Mutating a minibinder against a Streptomyces nuclear transport factor 2 family protein

The target was a nuclear transport factor 2 family protein from Streptomyces, or possibly one domain of it. The site considered here consisted mostly of loops, with a short stretch of strand and a helical residue.

Target sequence: MTVEDFSEVTLRRQRVANDAMYAGDPEPFMAMWSRSEDVSLFGAFGPCKTGWPALSEVFRWVGGRFSNGAMRTEFEVVHAGTELAYTVGYERGELSVDGGPVGPVAIRVTQMYRAEEGQWRLIHRHGDFAPVDESPGR

Starting binder sequence: GAFSREEVERVWALARERIEEWGWPLPSAEAREEAVRRAVERARRRGGDVEEAAELAFRILNQARFLGPR

The two are predicted to dock like this:
């Protein structure tokens, strides 16, 4: 019945999981996900999948591509209802992908969480890179 | 158009500076020409200047590092 505090517990765990992912270890991030059939991913690095088996394959694949991450997780919108919560924000900093040179990365991220067994578990992630010409002028 | 030949050359020079600051290998001539062309066209439509076009060109080249063929 009681769910962990979204901002103090879940999002703190999310930052740790993201740091591990960008260091090449997807397991803390994967541990935050619901194992249900209705989970989904629109991945910034390409894959769009539904269902936990497919998502787990993608997360292990994409985590294996990352190294030398100096990334920060930034939450612009944090909302927690009774059964559903979401964040809108950024994951950005510096990252090496596929052993290439380190460079700047800025990913726009929306994540949705569902209350399951006293925890907020991830059920959806949408990440993308902003189109270059979609920003307002100065 | 809105950008002179000299201004287009400056767009690349500024974007190249950013690439070199990060220690990246220089892109192919094809990738360079495409990024600068796209950046100049988009900056022109928004009333942008050489510095804005250079930032756009750098962002195009940076994003290509993470995406597959497309």
């Amino acid at each position: 019945m009681t769910v962990e505090d979204f901002s103090e517990v879940t999002l703190r765990r999310q930052r740790v999981a993201n740091d591990a992912m960008y260091a090449g270890d997807p397991e803390p991030f994967m541990a935050m996900w619901s194992r249900s059939e209705d989970v989904s991913l629109f991945g910034a690095f390409g894959p769009c999948k539904t269902g936990w088996p497919a998502l787990s394959e993608v997360f292990r694949w994409v985590g294996g591509r990352f190294s030398n991450g100096a990334m920060r997780t930034e939450f612009e919108v944090v909302h927690a209802g009774t059964e559903l919560a979401y964040t809108v924000g950024y994951e950005r900093g510096e990252l090496s992908v596929d052993g290439g040179p380190v460079g700047p990365v800025a990913i726009r991220v929306t994540q949705m969480y569902r209350a399951e067994e006293g925890q907020w578990r991830l059920i959806h992630r949408h990440g993308d890179f902003a189109p270059v010409d979609e920003s307002p002028g100065r | 158009g809105a950008f002179s030949r000299e201004e287009v050359e400056r767009v690349w020079a500024l974007a190249r500076e950013r690439i070199e600051e990060w220690g990246w290998p220089l892109p192919s001539a094809e990738a360079r020409e495409e990024a600068v062309r796209r950046a100049v066209e988009r900056a022109r439509r928004r009333g942008g200047d050489v510095e804005e076009a250079a930032e756009l060109a750098f962002r195009i080249l940076n994003q290509a590092r993470f995406l597959g063929p497309r």

The complexes were predicted by computer, and every effect on binding was judged from those models, without experimental measurement. A script chose the mutations and applied them to the best binder so far, called the working design. The starting minibinder, 70 residues long, could not be placed reliably on the target, so none of its residues had assignable contacts.

1. The first variant carried N62D, at an asparagine in the binder's third helix. With this mutation, the predicted association with the target seemed to deteriorate, and N62 was retained. Aspartate is similar in shape to asparagine but adds a negative charge and lacks a side-chain hydrogen-bond donor. Without a reliable complex, neither difference could be identified as the cause.

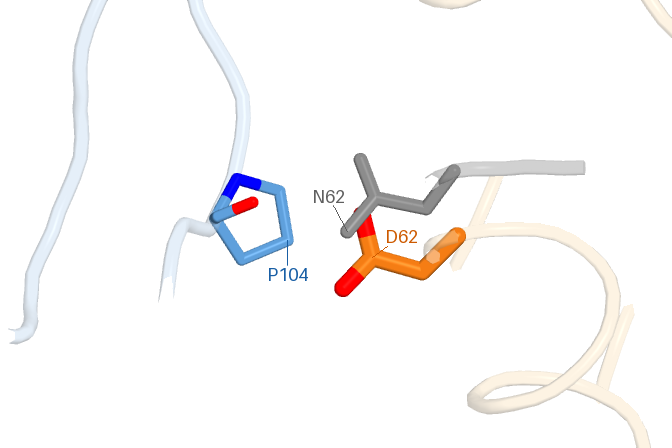
Binder mutation N62D is shown with the old side chain in gray, the new one in orange and target P104 in blue. Each close-up shows one of several predicted models, with close polar atoms joined by dashes; some don't hold up in repeat predictions, and the text doesn't count them.

2. R59N replaced a long, positive side chain in the third helix with a short, neutral one. Introducing it was predicted to leave binding about the same, and it was not adopted. The binder still had no dependable position, so the result said little about what an arginine could do here.

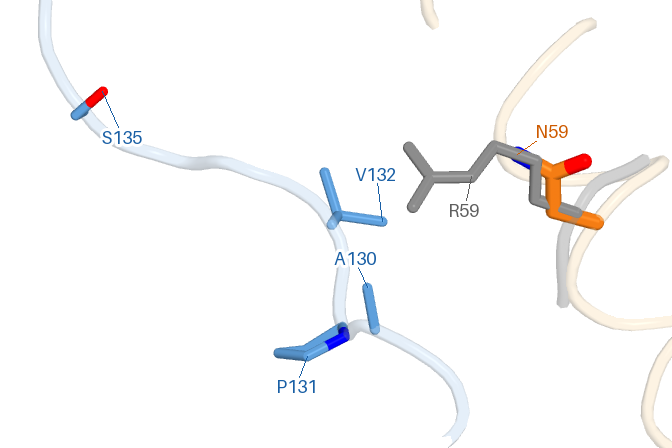
Binder mutation R59N is shown with target A130, P131, V132 and S135.

3. The binder was next changed by W22D, which exchanged a large aromatic ring in the first helix for a small acid. What followed for modelled binding was impairment, and W22 stayed. The loss of nonpolar surface may have mattered, although there were no trustworthy contacts to confirm it.

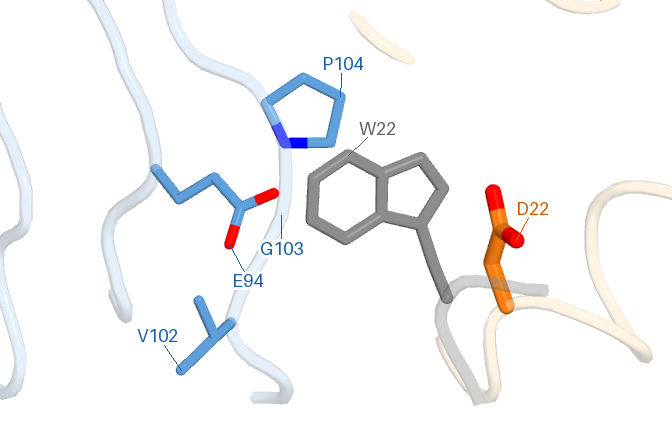
Binder mutation W22D is shown with target E94, V102, G103 and P104.

4. R46N shortened a side chain in the second helix and removed its charge. With this mutation, the computed association seemed to hold, and the working design was unchanged. Removing the charge was evidently not enough to settle the binder on the target.

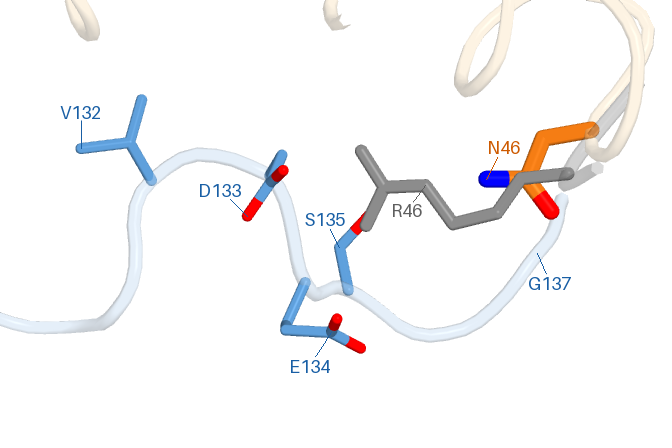
Binder mutation R46N is shown with target V132, D133 and E134.

5. F66W enlarged an aromatic residue in the third helix. Introducing it was expected to leave binding much as it was, and it was not carried forward. The placement remained uncertain, with no sign that the larger ring offered an advantage.

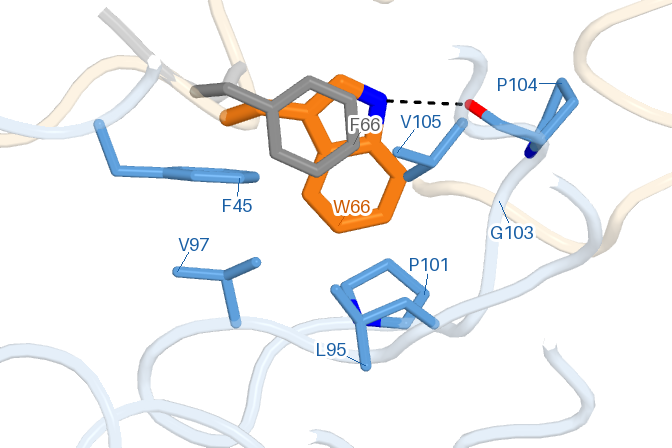
Binder mutation F66W is shown with target residues including F45, V97, P104 and V105.

6. The binder was changed by R42K + N62Q, which preserved a positive charge in the second helix and lengthened an amide in the third. The predicted consequence was weaker binding, and the pair was discarded. No credible complex emerged, and this variant alone could not separate the two effects.

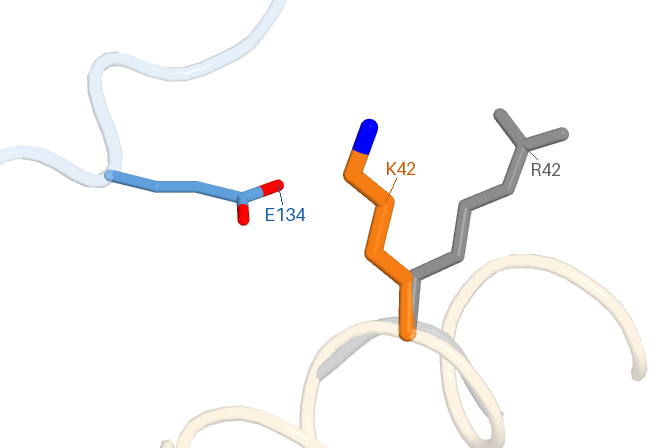
R42K is shown with target E134, the old binder being laid onto the new pose.

7. R42K was then made alone. With it, the modelled association seemed to hold, and the starting sequence remained the working design. The binder was still unplaced, but the comparison implicated N62Q, alone or in combination, in the preceding loss. Together with N62D, this suggested that both the length and the amide of asparagine mattered at position 62.

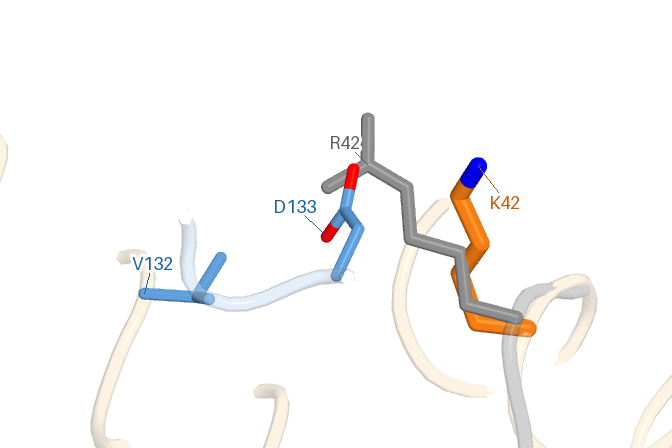
Binder mutation R42K is shown with target V132 and D133.

8. L56I + F66L altered two nonpolar residues in the third helix, neither with an established partner. Introducing the pair was predicted to raise binding greatly, and this variant became the working design. The binder now took a definite position, with I56 against target V132 and L66 against target V105 and F129. Branched aliphatic side chains plausibly fitted these hydrophobic surfaces well, although the gain could not be assigned to either mutation alone.

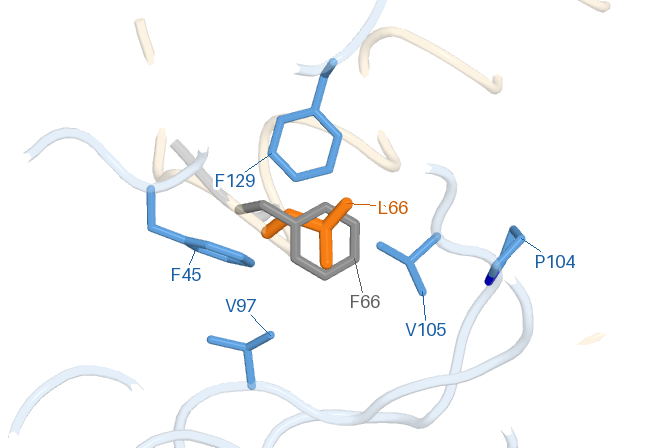
Binder mutation F66L is shown with target F45, V97, P104, V105 and F129.

9. The binder was changed by R59I, at an arginine that hydrogen-bonded to the backbone of target A130 and P131 and lay against V132. What followed for predicted binding was impairment, so R59 was kept. The isoleucine made no lasting contact with the target, presumably because it lacked both the reach and the donor groups of arginine. R59N may have been harmless earlier because that binder had no settled interface to lose.

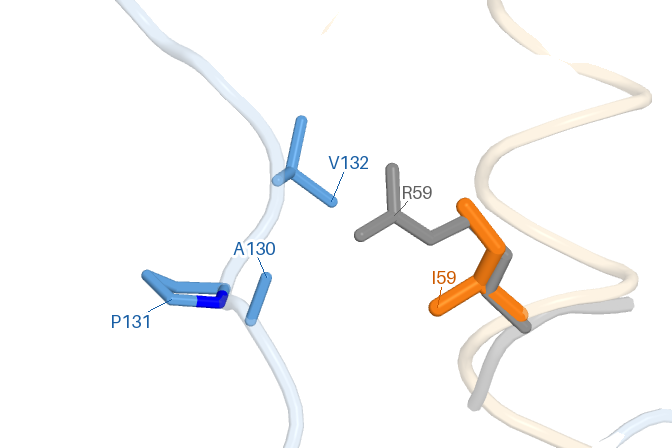
Binder mutation R59I is shown with target A130, P131 and V132.

10. R65Q replaced a third-helix arginine that hydrogen-bonded to the backbone of target L95, P101, G103 and P104 and rested on G103. With this mutation, the computed association seemed to deteriorate sharply, and the variant was dropped. The binder could no longer be positioned with confidence. A guanidinium group can donate to several backbone carbonyls at once, an arrangement that the shorter, neutral glutamine probably could not reproduce.

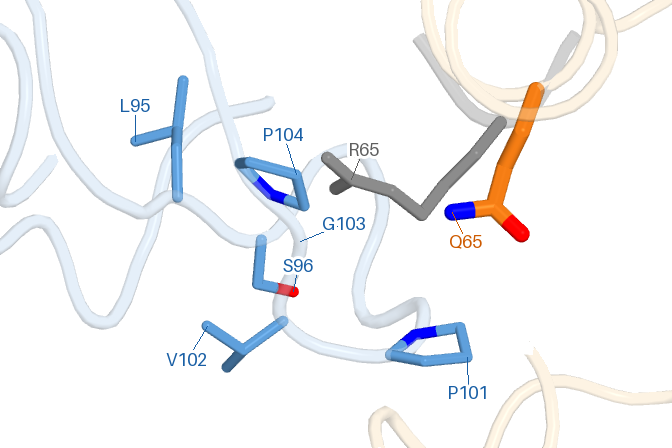
Binder mutation R65Q is shown with target L95, P101, G103 and P104.

11. L66Y put an aromatic ring where leucine touched target V105 and F129. Introducing it was predicted to lower binding, and L66 remained. The tyrosine kept those partners, reached target F45 and hydrogen-bonded to the backbone of target P104, while its own backbone bonded to the target's R65. Binder I60 also met target V132. However, binder R46 lost its contact with target E134, R59 its bond to target A130, and L67 its contact with target F45. The bulkier ring may have gained its contacts by shifting the rest of the interface.

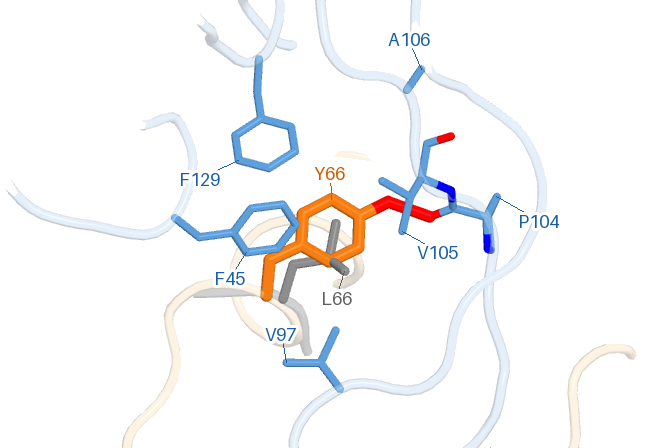
Binder mutation L66Y is shown with target F45, P104, V105 and F129.

12. The binder was changed by R65Y, again at the arginine bonded to the backbone of target L95, P101, G103 and P104. Severe impairment of modelled binding followed, and the arginine was retained. The variant had no reliable placement. Tyrosine is large and can donate a hydrogen bond, but a hydroxyl on a rigid ring was apparently a poor substitute for a guanidinium group on a flexible chain.

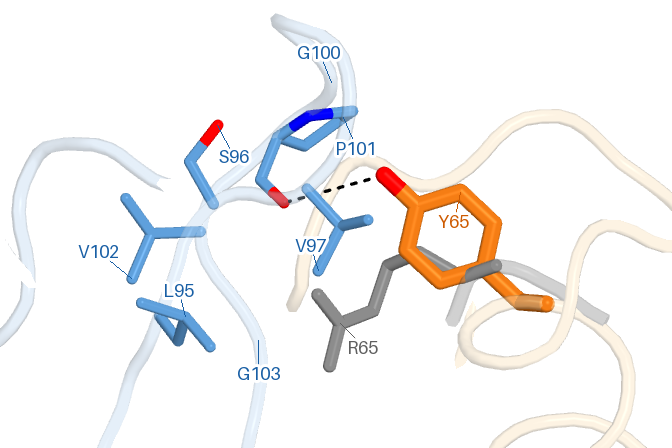
Binder mutation R65Y is shown with target L95, S96, P101 and G103.

13. R42H replaced a second-helix arginine that had no persistent contact with the target. With this mutation, the predicted association seemed to improve, and H42 entered the working design. The histidine lay against target V132 and hydrogen-bonded to target E134. Binder R45 also came to touch E134, while binder R59 lost its contact with V132. A compact ring with polar nitrogens probably suited these neighboring nonpolar and acidic residues better than a long, mobile chain.

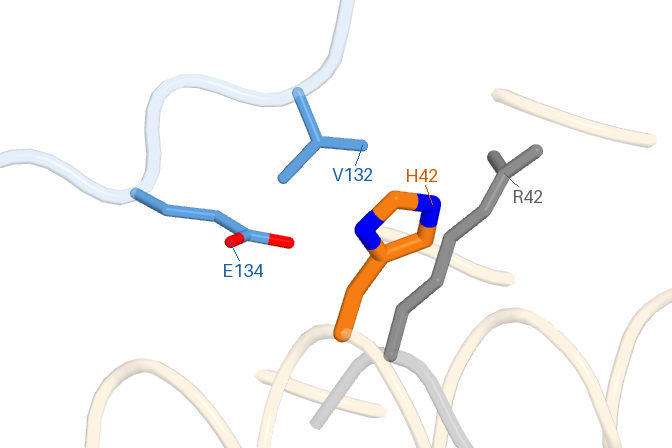
Binder mutation R42H is shown with target V132 and E134.

14. R46M removed an arginine that hydrogen-bonded to the backbone of target D133 and touched target E134 and R138, close to the latter's positive charge. Introducing methionine was predicted to raise binding, and it was carried forward. M46 gave up the D133 bond but lay against target V132, E134 and R138, and its backbone hydrogen-bonded to R138. Binder R59 regained target V132, while R45 left target E134. The likely benefit was relief of charge repulsion by a side chain still long enough to pack, which the asparagine tried in the unplaced binder may not have been.

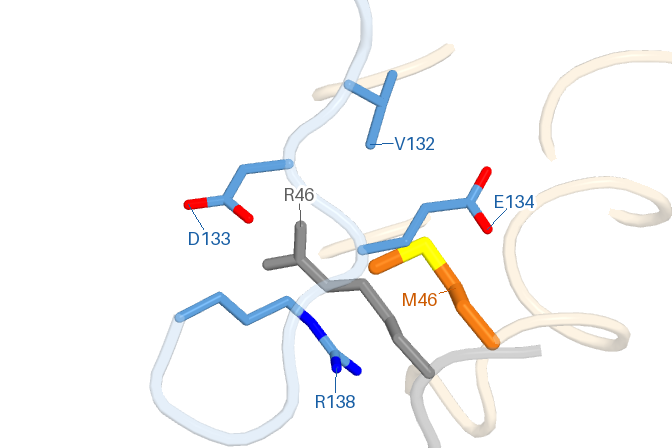
Binder mutation R46M is shown with target V132, D133, E134 and R138.

15. The binder was changed by Q63I, at a third-helix glutamine that only grazed target F129. What followed for computed binding was a large impairment, and Q63 stayed. The isoleucine made fuller contact with F129, while binder M46 lost its contact with target V132. These modest changes did not explain the size of the loss.

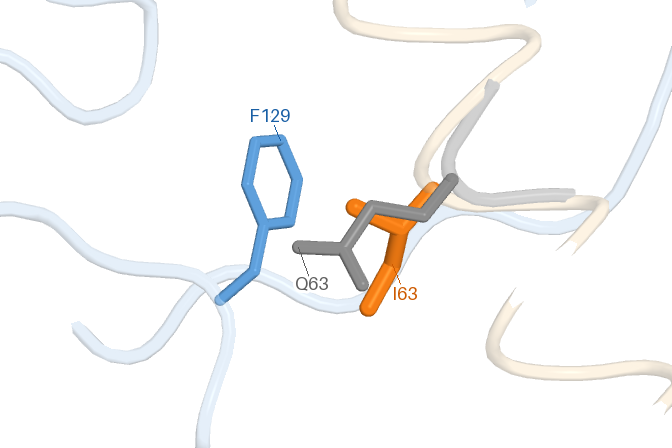
Binder mutation Q63I is shown with target F129.

16. M46K restored a positive charge where methionine touched target V132, E134 and R138 and bonded to R138 through its backbone. With this mutation, the modelled association seemed to deteriorate, and M46 was kept. Like the original arginine, lysine bonded to the backbone of target D133 and touched E134. Binder R45 returned to target E134, but E52 lost its salt bridge with target R138 and R59 its contact with target V132. This supported the inference that a positive charge was unwelcome beside R138.

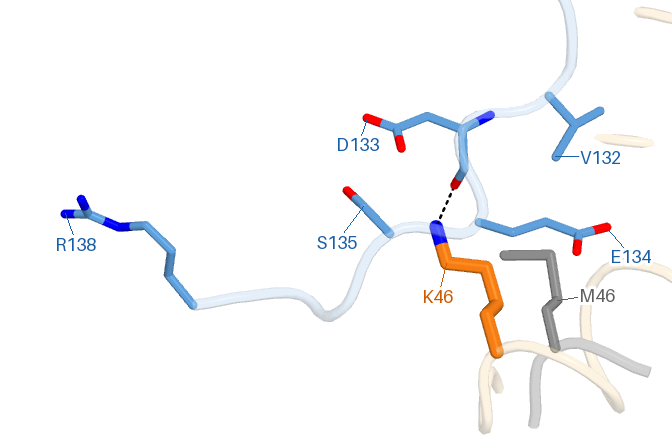
Binder mutation M46K is shown with target V132, D133, E134 and R138.

17. G47L added a side chain to a binder loop glycine that lightly brushed target R138. Introducing it was expected to lower binding greatly, and it was rejected. No dependable complex remained to explain the loss. Glycine permits backbone angles that are unfavorable for leucine, so the mutation may have strained the turn between the second and third helices.

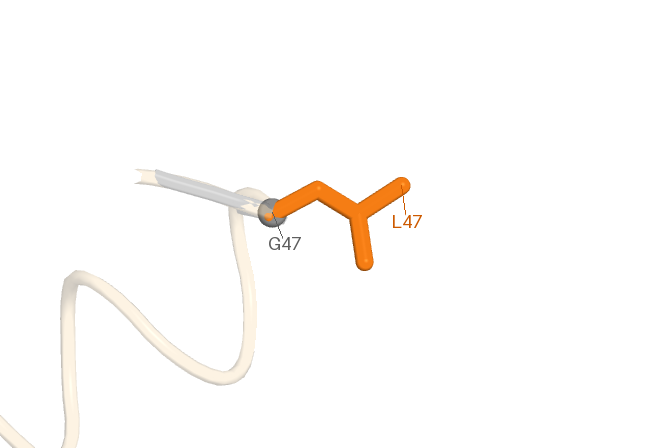
G47L is shown with the variant laid onto the earlier design's pose, where no target residue is close enough to be drawn.

18. The binder was changed by R65H, at the arginine that rested on target P101 and G103 and bonded to the backbone of L95, P101, G103 and P104. The predicted result was much weaker binding, and the working design kept R65. Histidine still touched target P101, and binder Q63 settled against target F129, but the hydrogen bonds from position 65 were gone. As with glutamine and tyrosine, the likely deficit was the reach and donor capacity of arginine.

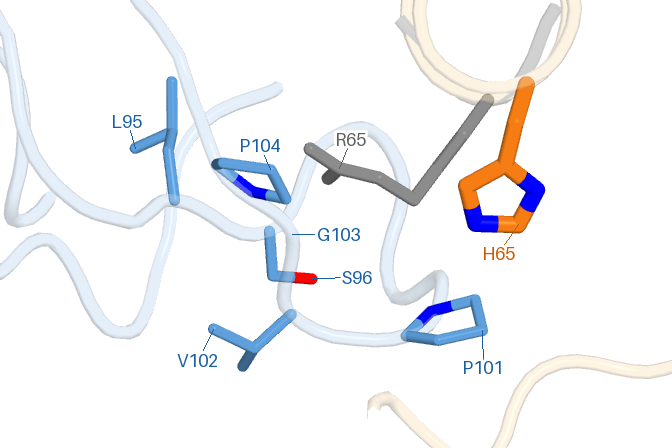
Binder mutation R65H is shown with target L95, P101, G103 and P104.

19. L67I moved the branch point of a third-helix side chain that lay against target F45 and F129. With this mutation, the computed association seemed to deteriorate severely, and L67 was retained. The variant could not be placed reliably. Isoleucine matches leucine in size but branches nearer the backbone, which may have spoiled the fit against the aromatic rings or disturbed the helix.

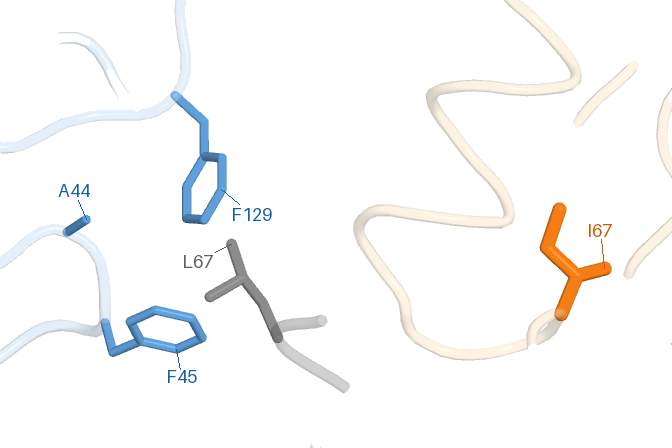
L67I is shown with target A44, F45 and F129, the variant being laid onto the earlier design's pose.

The best design overall was variant 14, which carried R42H + R46M + L56I + F66L. It was predicted to bind far better than the starting design, with a confidently modelled interface.

Final binder sequence: GAFSREEVERVWALARERIEEWGWPLPSAEAREEAVRRAVEHARRMGGDVEEAAEIAFRILNQARLLGPR

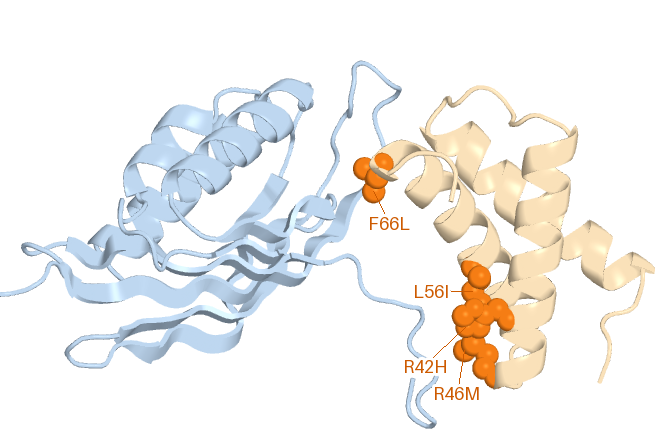
The final complex is shown with the target in pale blue, the binder in pale orange and the side chains that differ from the start as orange spheres.

The predictions favored a binder that combined hydrogen bonds to the target's backbone with closely fitted nonpolar contacts. Arginine was preferred at binder position 65, bonding to target L95, P101, G103 and P104, and at position 59, bonding to target A130 and P131. Asparagine at position 62 bonded to target P104. Binder W22, W24 and F58 supplied aromatic surface along target residues 101 to 104, although of these only W22 was tested.

Against the hydrophobic patch of target F45, V105 and F129, the models favored leucines at binder positions 66 and 67. Around target V132, E134 and R138, they favored histidine at 42, neutral methionine at 46 and isoleucine at 56, with the untested E52 providing a salt bridge. The benefit of I56 was seen only together with L66.

The predictions argued against replacing the backbone-bonding residues, putting an acid at binder position 22, placing a positive charge at 46 or using tyrosine at 66. They strongly disfavored leucine in place of the loop glycine at 47, and isoleucine at either 63 or 67.